The target was the Activator of Hsp90 ATPase homologue 1/2-like C-terminal domain-containing protein, from bacteria.

Target sequence: MSTVIHQEIRFNVSPNHLYEALTDATKFAKVTGGAPTEIGSEEGDSFSLFGGMITGRNIELVPNERIVQAWRAGNWEAGVYSIAKFEFKELGNETQLVFTHTAFPEAQGEHLGTGWHENYWKPLENYFT

Starting antibody Fv, with its heavy chain (HC) and light chain (LC) each numbered sequentially: VH: QVQLQESGPGLVKPSETLSLTCTVSGFSLGIYFDHWVRQAPGKGLEWLGVILVNGSTYYNTPFTSRLTISVDTSKNQFSLKLSSVTAADTAVYYCARGKGALLEHWGQGTLVTVSS VL: EIVLTQSPDFQSVTPKEKVTITCRASQSNDGNVHWYQQKPDQSPKLLIKHDKKKESGIPSRFSGSGSGTDFTLTINSLEAEDAATYYCQQLYNNVITFGQGTKLEIK

A model of the two together, with the target as the first chain:
């Protein structure tokens, strides 16, 4: 049904900094250049990113190691969710992010893959430089 | 390359509504935000507000009761309406686009004078 | 709400001088100060983003630095074309605020 998005990105910061940038609402808002951001701090809590263009809930939060989200674009049909998984591997002073996104609507795959780079990875790289 | 151009009347009577349109050409990747900024003659830059792709808006505090920003995606345009204008609203009005709070691309500006 | 206070408001400068413009935020907001240049009768232009990152095409003589509440824009060897008004800008609680501006003129 859906294909798998698998991306690996290296960031010039330790895992705790990358984890916090993705889980702290104030930090993520700064990463995006000020997009309205709400992120609950606990498993099961909801998030609303980019002013509601992206919403979901935290499934699993393992500090500095892994984030798993029920993730959706706001314009998807009601009840349609995907799974986004962020895994952090420490490499000296850097982090290798291993990102996996599954269960998204099949027609969205190429768009979503590009979107992860443009809306997440590039802004994160800029935030840490 | 993204280009923005403001258009609208250059003269508005006091108590009426100032209305401007920004036409955007070129291609933008990712999620972009569209802003209005103004500059009174001889003064600094004053941010008015922003509209997000989903139509959500955020306005600078002094303007929350008078300002409306809207988008027409079919025409690649976004618009400004400022109600109940006074001489204090005389300014060059700029539209701008960027990621979040970064105003990366600016229009050339259009002077709007509020006068009887 | 945040207030950005620039210093100086105005400076008359000589070519090849080093010029430093400061921007002080009324509250700490963990950086992300952006700098814009506005030449006479022109639109503003993004110069420095995220405190210190130069926008593409910006001459090497421009640099940004700072943290906490104190941020600076430096022009290491001023050229005549750098005569302009410079603005700092920051986002706080979904409101964008500009500093009042610093005008540089050539002596």
């Amino acid at each position: 049904m859906s294909t798998v998005i698998h991306q690996e990105i290296r960031f010039n910061v330790s895992p705790n900094h990358l984890y916090e940038a993705l889980t702290d609402a104030t930090k993520f808002a700064k990463v995006t250049g000020g997009a309205p951001t709400e992120i609950g701090s606990e498993e099961g809590d909801s998030f609303s990113l980019f002013g509601g263009m992206i919403t979901g809930r935290n499934i699993e939060l393992v500090p500095n190691e892994r984030i798993v989200q029920a993730w959706r674009a706001g314009n998807w049909e009601a009840g349609v969710y995907s799974i986004a998984k962020f895994e952090f591997k420490e490499l000296g002073n850097e982090t290798q992010l291993v990102f996996t996104h599954t269960a998204f609507p099949e027609a969205q795959g190429e768009h979503l893959g590009t979107g992860w780079h443009e809306n997440y990875w590039k802004p994160l790289e800029n935030y840490f430089t | 390359q993204v280009q923005l151009q403001e258009s609208g009347p250059g003269l508005v009577k006091p108590s009426e509504t100032l209305s401007l349109t920004c036409t955007v050409s070129g291609f933008s990747l990712g999620i972009y935000f569209d802003h209005w900024v103004r500059q009174a003659p001889g003064k600094g830059l004053e941010w008015l507000g922003v509209i997000l792709v989903n139509g959500s808006t955020y306005y600078n505090t002094p303007f929350t009761s008078r300002l409306t920003i809207s988008v027409d995606t079919s025409k690649n345009q976004f618009s400004l309406k400022l109600s109940s204008v006074t001489a204090a609203d005389t300014a060059v009005y700029y539209c701008a686009r960027g990621k979040g709070a970064l105003l990366e691309h600016w229009g050339q500006g259009t002077l709007v004078t509020v006068s009887s | 709400e945040i207030v950005l206070t620039q210093s100086p408001d105005f400076q008359s400068v000589t070519p090849k001088e080093k010029v430093t413009i400061t921007c002080r935020a009324s509250q700490s907001n963990d950086g992300n100060v952006h700098w814009y240049q506005q030449k006479p009768d022109q639109s503003p232009k993004l110069l420095i983003k995220h405190d210190k990152k130069k926008e593409s095409g910006i001459p090497s003589r421009f640099s940004g630095s700072g943290s906490g509440t104190d941020f600076t824009l430096t022009i290491n060897s001023l050229e005549a074309e750098d005569a302009a008004t410079y603005y700092c800008q920051q986002l706080y609680n979904n409101v964008i605020t500009f500093g009042q501006g610093t005008k540089l003129e050539i002596k």

Every structure and binding outcome here is a prediction from a modelled interface, not a measurement.

## HC Gly100 to Arg

Changing HC Gly100 to Arg, in CDR-H3, was predicted to impair binding severely. The glycine had lightly brushed the target's Thr32, Gly33, Gly34 and Ala35, and with arginine the antibody could not be placed reliably. That stretch has no acidic side chain, so it may be a poor home for a long, positively charged residue. The starting design remained the running best.

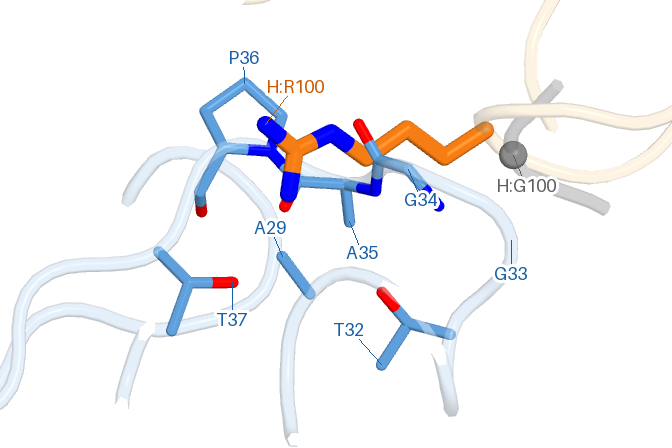
HC Gly100 to Arg, overlaid on the earlier pose, with the old residue gray, the new one orange and target residues, including Thr32 through Pro36, blue. These views use one predicted model apiece and draw its polar contacts as dashes; the text counts only contacts that most of the models share.

## LC Asn32 to Asp

For LC Asn32 to Asp, in CDR-L1, the predicted effect was strongly positive. Both residues only grazed the target's Lys30, so direct contacts did not explain the gain. Aspartate has nearly the shape of asparagine but carries a negative charge, which could attract the lysine without close contact. This variant became the running best.

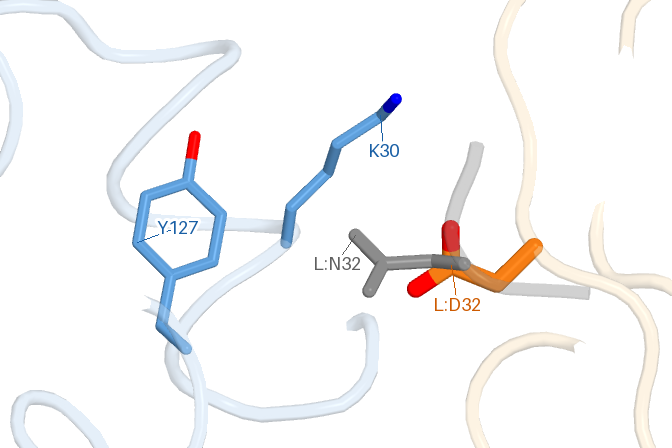
LC Asn32 to Asp, beside the target's Lys30 and Tyr127.

## HC Val53 to Gln

The CDR-H2 edit HC Val53 to Gln was predicted to improve binding. Glutamine rested against the target's Met53, as valine had, a reminder that a polar side chain can still pack through its carbons. Elsewhere, LC Lys53 gained a hydrogen bond to the backbone of target Thr129, while HC Phe33 lost contact with target Phe50. These shifts offered no clear cause for the gain. The edit was carried forward.

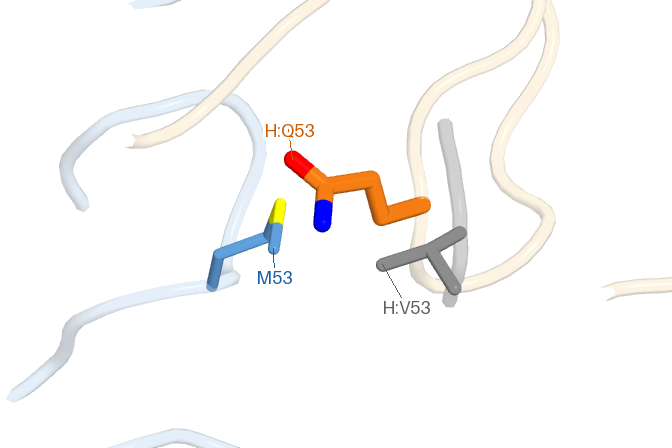
HC Val53 to Gln, next to the target's Met53.

## HC Tyr58 to Trp

HC Tyr58 to Trp, also in CDR-H2, had a negative predicted effect. Tyrosine had leaned on the target's Pro36, a common pairing of an aromatic ring with proline. Tryptophan kept that contact and reached target Gly51 too, but LC Lys53 lost its hydrogen bond to target Thr129. The larger ring may have shifted how the antibody sat. Tyrosine stayed.

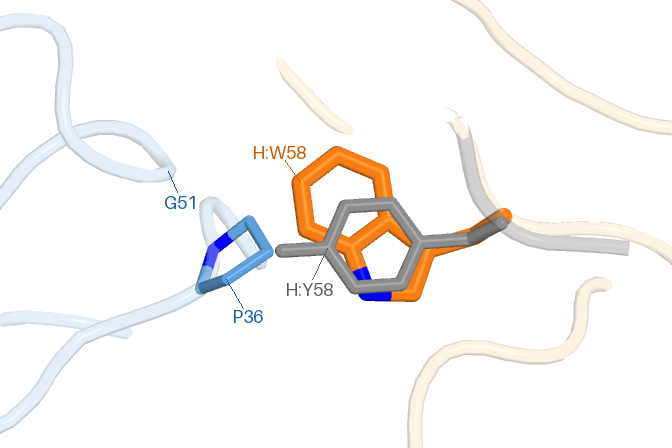
HC Tyr58 to Trp, with the target's Pro36 and Gly51.

## HC Lys99 to Gln

In CDR-H3, HC Lys99 to Gln was predicted to impair binding. In the running best, lysine only skimmed the target's Thr32, Gly33 and Asn119. Glutamine packed against target Thr32 and hydrogen-bonded to the backbone of target Val31, while HC Leu102 met target Gly33. The added contacts did not account for the decline, though losing the positive charge may have mattered. The edit was dropped.

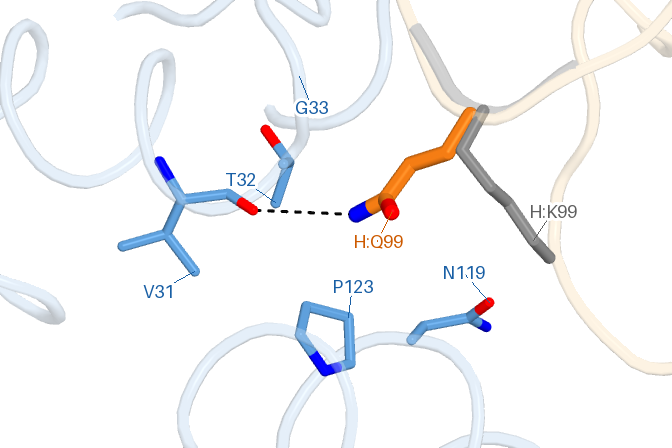
HC Lys99 to Gln, near the target's Val31, Thr32, Gly33 and Asn119.

## HC Gly30 to Tyr and HC Ser56 to Phe

This variant combined HC Gly30 to Tyr in CDR-H1 with HC Ser56 to Phe in CDR-H2, and the predicted effect was strongly negative. Neither ring found much to rest on. Glycine had grazed the target's Glu118 and Asn119, and tyrosine grazed only the latter. Phenylalanine, like serine, hardly reached target Gly51.

HC Phe33 and HC Leu52 gained packing with target Phe50 and Met53, respectively, but HC Leu29 lost contact with target Glu118. The decline could not be assigned to either edit alone, and neither was kept.

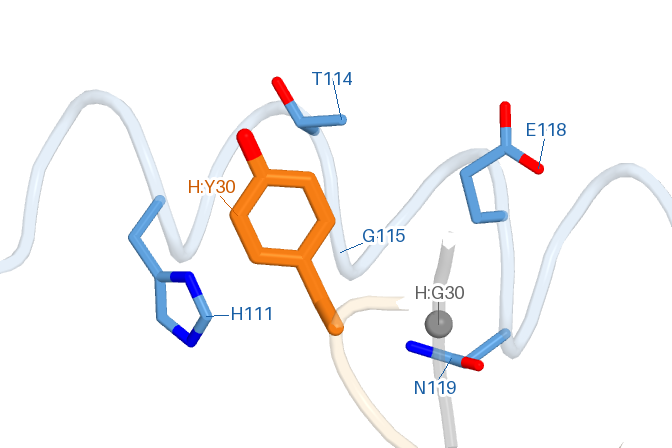
HC Gly30 to Tyr, near the target's Thr114, Glu118 and Asn119.

## HC Gly30 to Asn and LC Asp30 to Tyr

Together, HC Gly30 to Asn and LC Asp30 to Tyr were predicted to impair binding greatly. Beforehand, the glycine had lain at the edge of target Glu118 and Asn119, and the CDR-L1 aspartate had made a backbone hydrogen bond with target Lys30. The variant gave no dependable pose. Losing glycine's backbone freedom or an acid near the lysine could each have contributed. The running best stood.

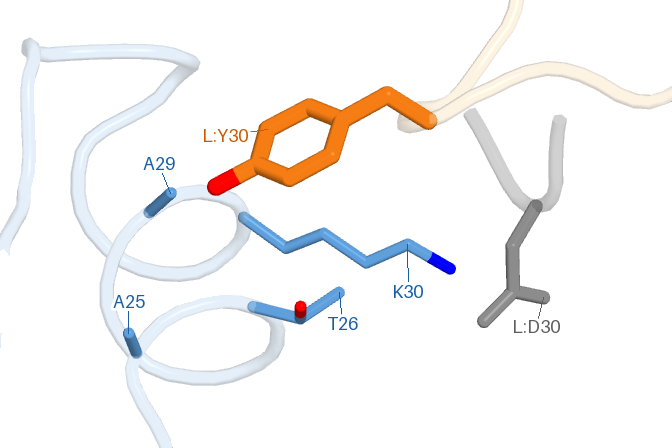
LC Asp30 to Tyr, overlaid on the earlier pose near the target's Ala29 and Lys30.

## HC Gly100 to Ala

The predicted effect of HC Gly100 to Ala was negative. Alanine packed against the target's Gly33, Gly34 and Ala35, which glycine had only brushed, and HC Ile31 gained contact with target Ile54. However, the hydrogen bond from LC Lys53 to target Thr129 disappeared. Perhaps a methyl group buried too little surface to pay for the adjustment around it. The edit was not retained.

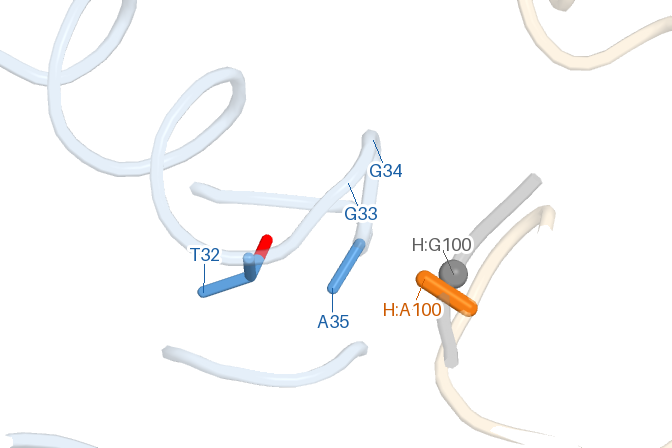
HC Gly100 to Ala, alongside the target's Thr32 through Ala35.

## HC Phe33 to Pro

Editing HC Phe33 to Pro, in CDR-H1, was predicted to impair binding sharply. Phenylalanine had covered the target's Ala35 and Pro36, and no trustworthy arrangement of the complex emerged with proline. Proline removes the aromatic surface and also constrains the backbone, so either lost packing or a distorted loop could have been responsible. Phenylalanine stayed.

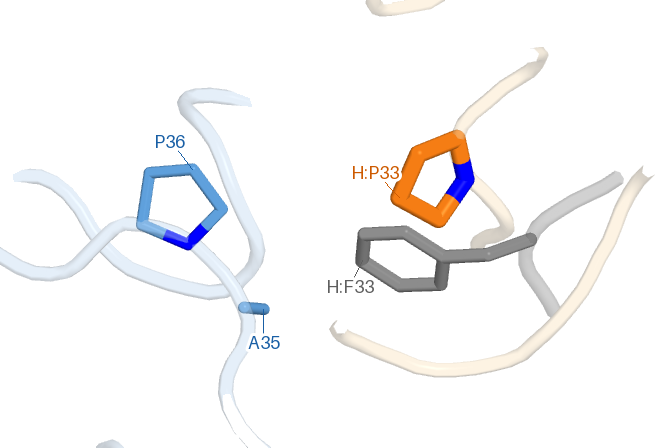
HC Phe33 to Pro, with the target's Ala35 and Pro36.

## HC Leu52 to Val and LC Leu91 to Met

Pairing HC Leu52 to Val in CDR-H2 with LC Leu91 to Met in CDR-L3 had a negative predicted effect. HC position 52 traded contact with target Gly51 for target Met53, while LC position 91 stayed against target Gly34. HC Phe33 also reached target Phe50, and HC Asn54 hydrogen-bonded to the backbone of target Gly52. These contacts did not explain the result, and both edits were set aside.

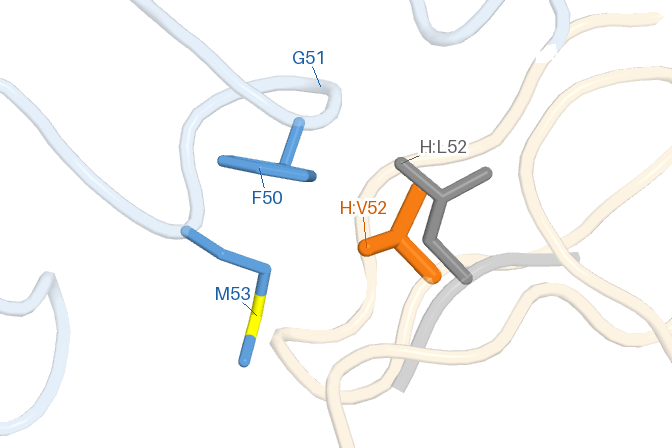
HC Leu52 to Val, near the target's Phe50, Gly51 and Met53.

## HC Ser56 to Arg and HC Gly100 to Phe

Together, HC Ser56 to Arg and HC Gly100 to Phe were predicted to improve binding greatly. Arginine hydrogen-bonded to the backbone of target Gly51, which serine had scarcely reached. Where glycine had made only glancing contact, phenylalanine lay across the target's Gly34, Ala35 and Pro36, and its backbone hydrogen-bonded to that of target Gly33. Such small residues leave a loop's backbone exposed, plausibly offering a good seat for a flat ring.

Nearby, HC Phe33 exchanged target Pro36 for target Met53, HC Leu52 also met that methionine, and HC Lys99 settled against target Gly33. This variant alone could not divide the credit between its edits, and both entered the running best.

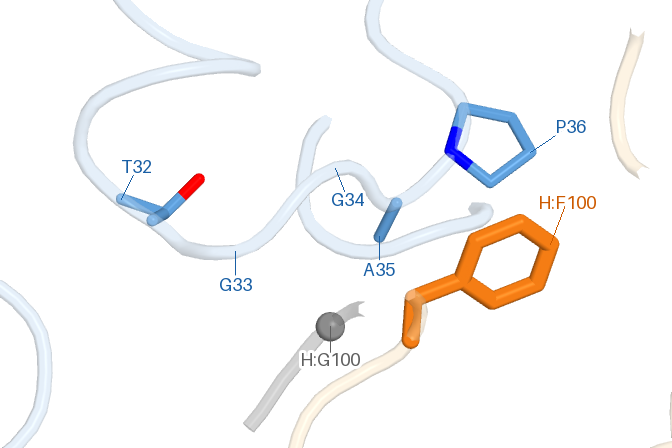
HC Gly100 to Phe, alongside the target's Thr32 through Pro36.

## HC Arg56 to Ser and HC Phe100 to Asn

For HC Arg56 to Ser combined with HC Phe100 to Asn, the predicted effect was strongly negative. The edits removed the side chain bonded to target Gly51 and the ring covering target Gly34 through Pro36, and the resulting pose was too uncertain to interpret. A small polar amide probably made a poor substitute for the ring, although that edit was not isolated. The running best was unchanged.

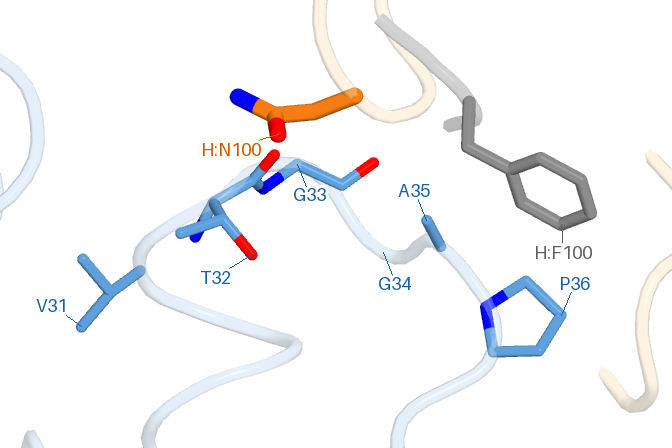
HC Phe100 to Asn, overlaid on the earlier pose beside the target's Val31 through Pro36.

## HC Leu29 to Glu

HC Leu29 to Glu, in CDR-H1, left predicted binding about the same. Leucine had rested on the target's helical residues Thr114 and Glu118. Glutamate kept only the Glu118 contact and brought like charges close together. That would usually be unfavorable, so this position may contribute little, or water may have screened the charges. Leucine was retained.

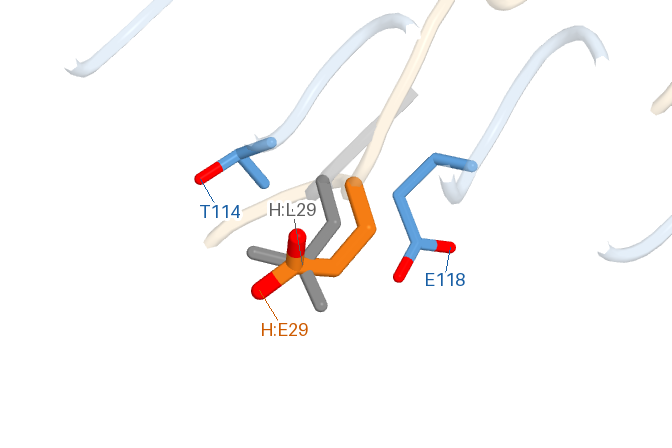
HC Leu29 to Glu, with the target's Thr114 and Glu118.

## LC Asp32 to Trp

The predicted effect of LC Asp32 to Trp was roughly neutral. In the running best, aspartate by now formed a salt bridge with target Lys30. Tryptophan instead hydrogen-bonded to that lysine's backbone and packed against it and target Tyr127, while HC Phe100 lost its backbone bond to target Gly33. The new contacts seemed to offset the lost ones, suggesting that either charge or packing could serve here. Aspartate stayed.

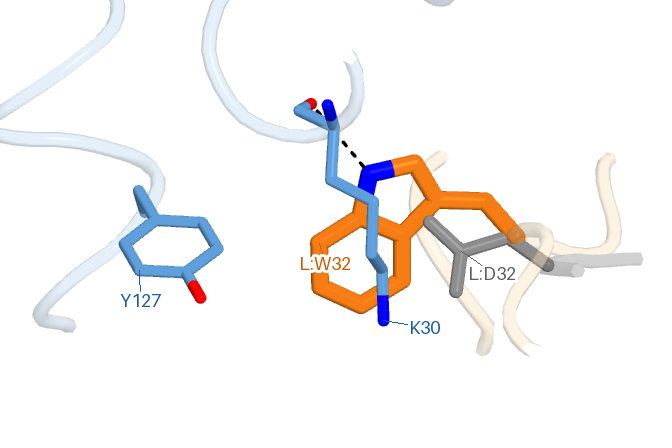
LC Asp32 to Trp, beside the target's Lys30 and Tyr127.

## HC Phe33 to Tyr

Changing HC Phe33 to Tyr made little difference to predicted binding. Both rings sat against the target's Ala35 and Met53, and the added hydroxyl found no new partner. Set beside the proline result, this suggested that an aromatic ring suited the position with or without a polar tip. The running best kept phenylalanine.

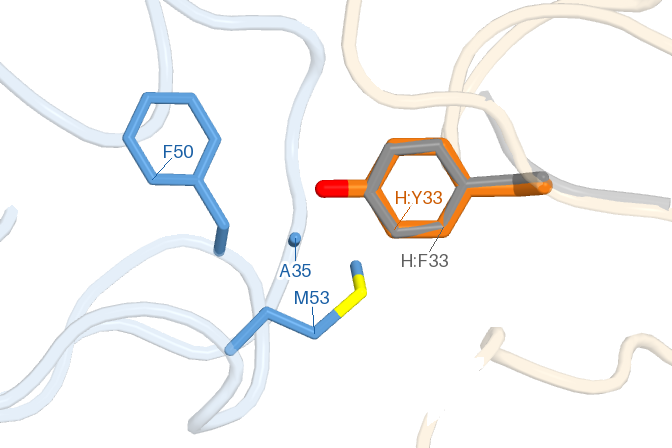
HC Phe33 to Tyr, near the target's Ala35, Phe50 and Met53.

## HC Arg56 to Gln

With HC Arg56 to Gln, predicted binding was essentially unchanged. The hydrogen bond to the backbone of target Gly51 disappeared, and glutamine made no lasting contact with the target. That bond therefore appeared dispensable, pointing to HC Phe100 as the likelier source of the earlier joint gain. Arginine remained in the running best.

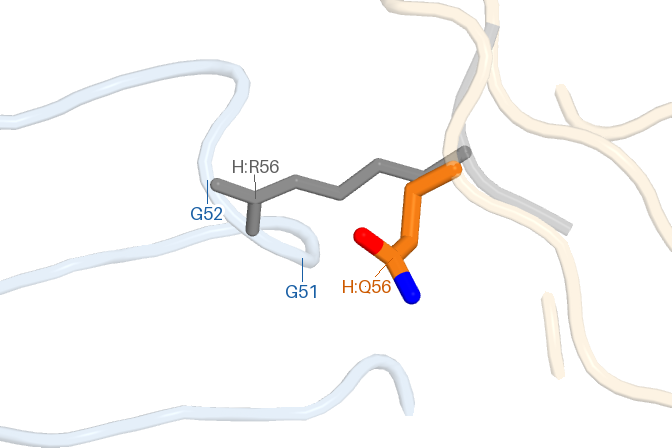
HC Arg56 to Gln, with the target's Gly51 and Gly52.

## HC Phe100 to Val

HC Phe100 to Val was predicted to impair binding severely. Valine held on to target Gly34 but lost the packing with target Ala35 and Pro36 and the backbone bond to target Gly33. Although HC Ala101 gained packing against that same Gly33, HC Phe33 and HC Leu52 both parted from target Met53. A short, branched hydrophobic side chain evidently could not replace the broad ring, which may also have supported neighboring contacts. Phenylalanine was kept.

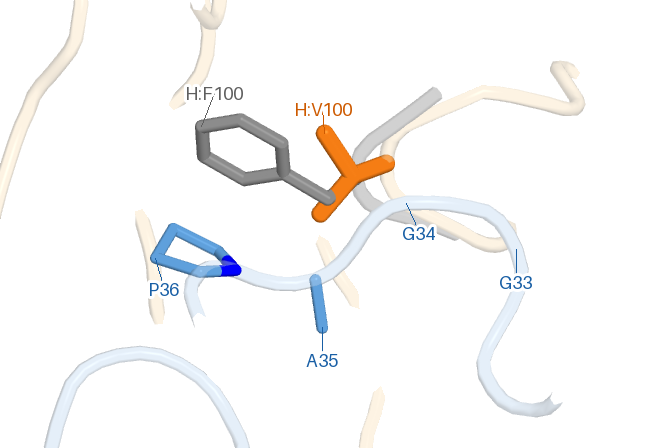
HC Phe100 to Val, alongside the target's Gly33 through Pro36.

## The overall best design

The best design carried LC Asn32 to Asp, HC Val53 to Gln, HC Ser56 to Arg and HC Gly100 to Phe. Together, these edits were predicted to improve binding greatly over the start, and the interface was modelled with confidence.

Final sequence: VH: QVQLQESGPGLVKPSETLSLTCTVSGFSLGIYFDHWVRQAPGKGLEWLGVILQNGRTYYNTPFTSRLTISVDTSKNQFSLKLSSVTAADTAVYYCARGKFALLEHWGQGTLVTVSS VL: EIVLTQSPDFQSVTPKEKVTITCRASQSNDGDVHWYQQKPDQSPKLLIKHDKKKESGIPSRFSGSGSGTDFTLTINSLEAEDAATYYCQQLYNNVITFGQGTKLEIK

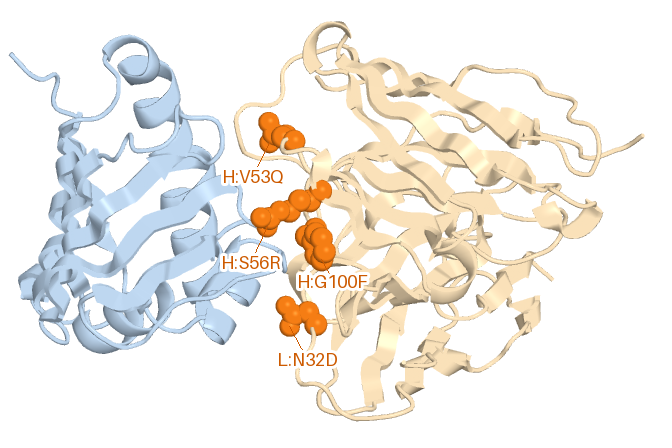
The whole final complex, with the target pale blue, the binder pale orange and the side chains that differ from the start as orange spheres.

## What this target wants from a binder

The predictions favored aromatic cover for the target's loop from Gly33 to Pro36. That meant phenylalanine at HC 100, phenylalanine or tyrosine at HC 33, and tyrosine over tryptophan at HC 58, with the backbones of HC Phe100 and HC Ala101 hydrogen-bonded to target Gly33. The target's Met53 formed another hub, surrounded by HC Ile31, Phe33, Leu52, Gln53 and Asn54, and glutamine was preferred to valine at HC 53. Near target Lys30, LC 32 did much better with aspartate than asparagine, and tryptophan did about as well as aspartate. HC 29 tolerated glutamate, and HC 56 tolerated glutamine.

The predictions argued against arginine, alanine or valine at HC 100, proline at HC 33 and glutamine at HC 99. Asparagine at HC 100 and replacements for HC Gly30 also fared badly, though only in paired edits. Extra contacts alone were a poor guide, since several variants gained them while predicted binding declined.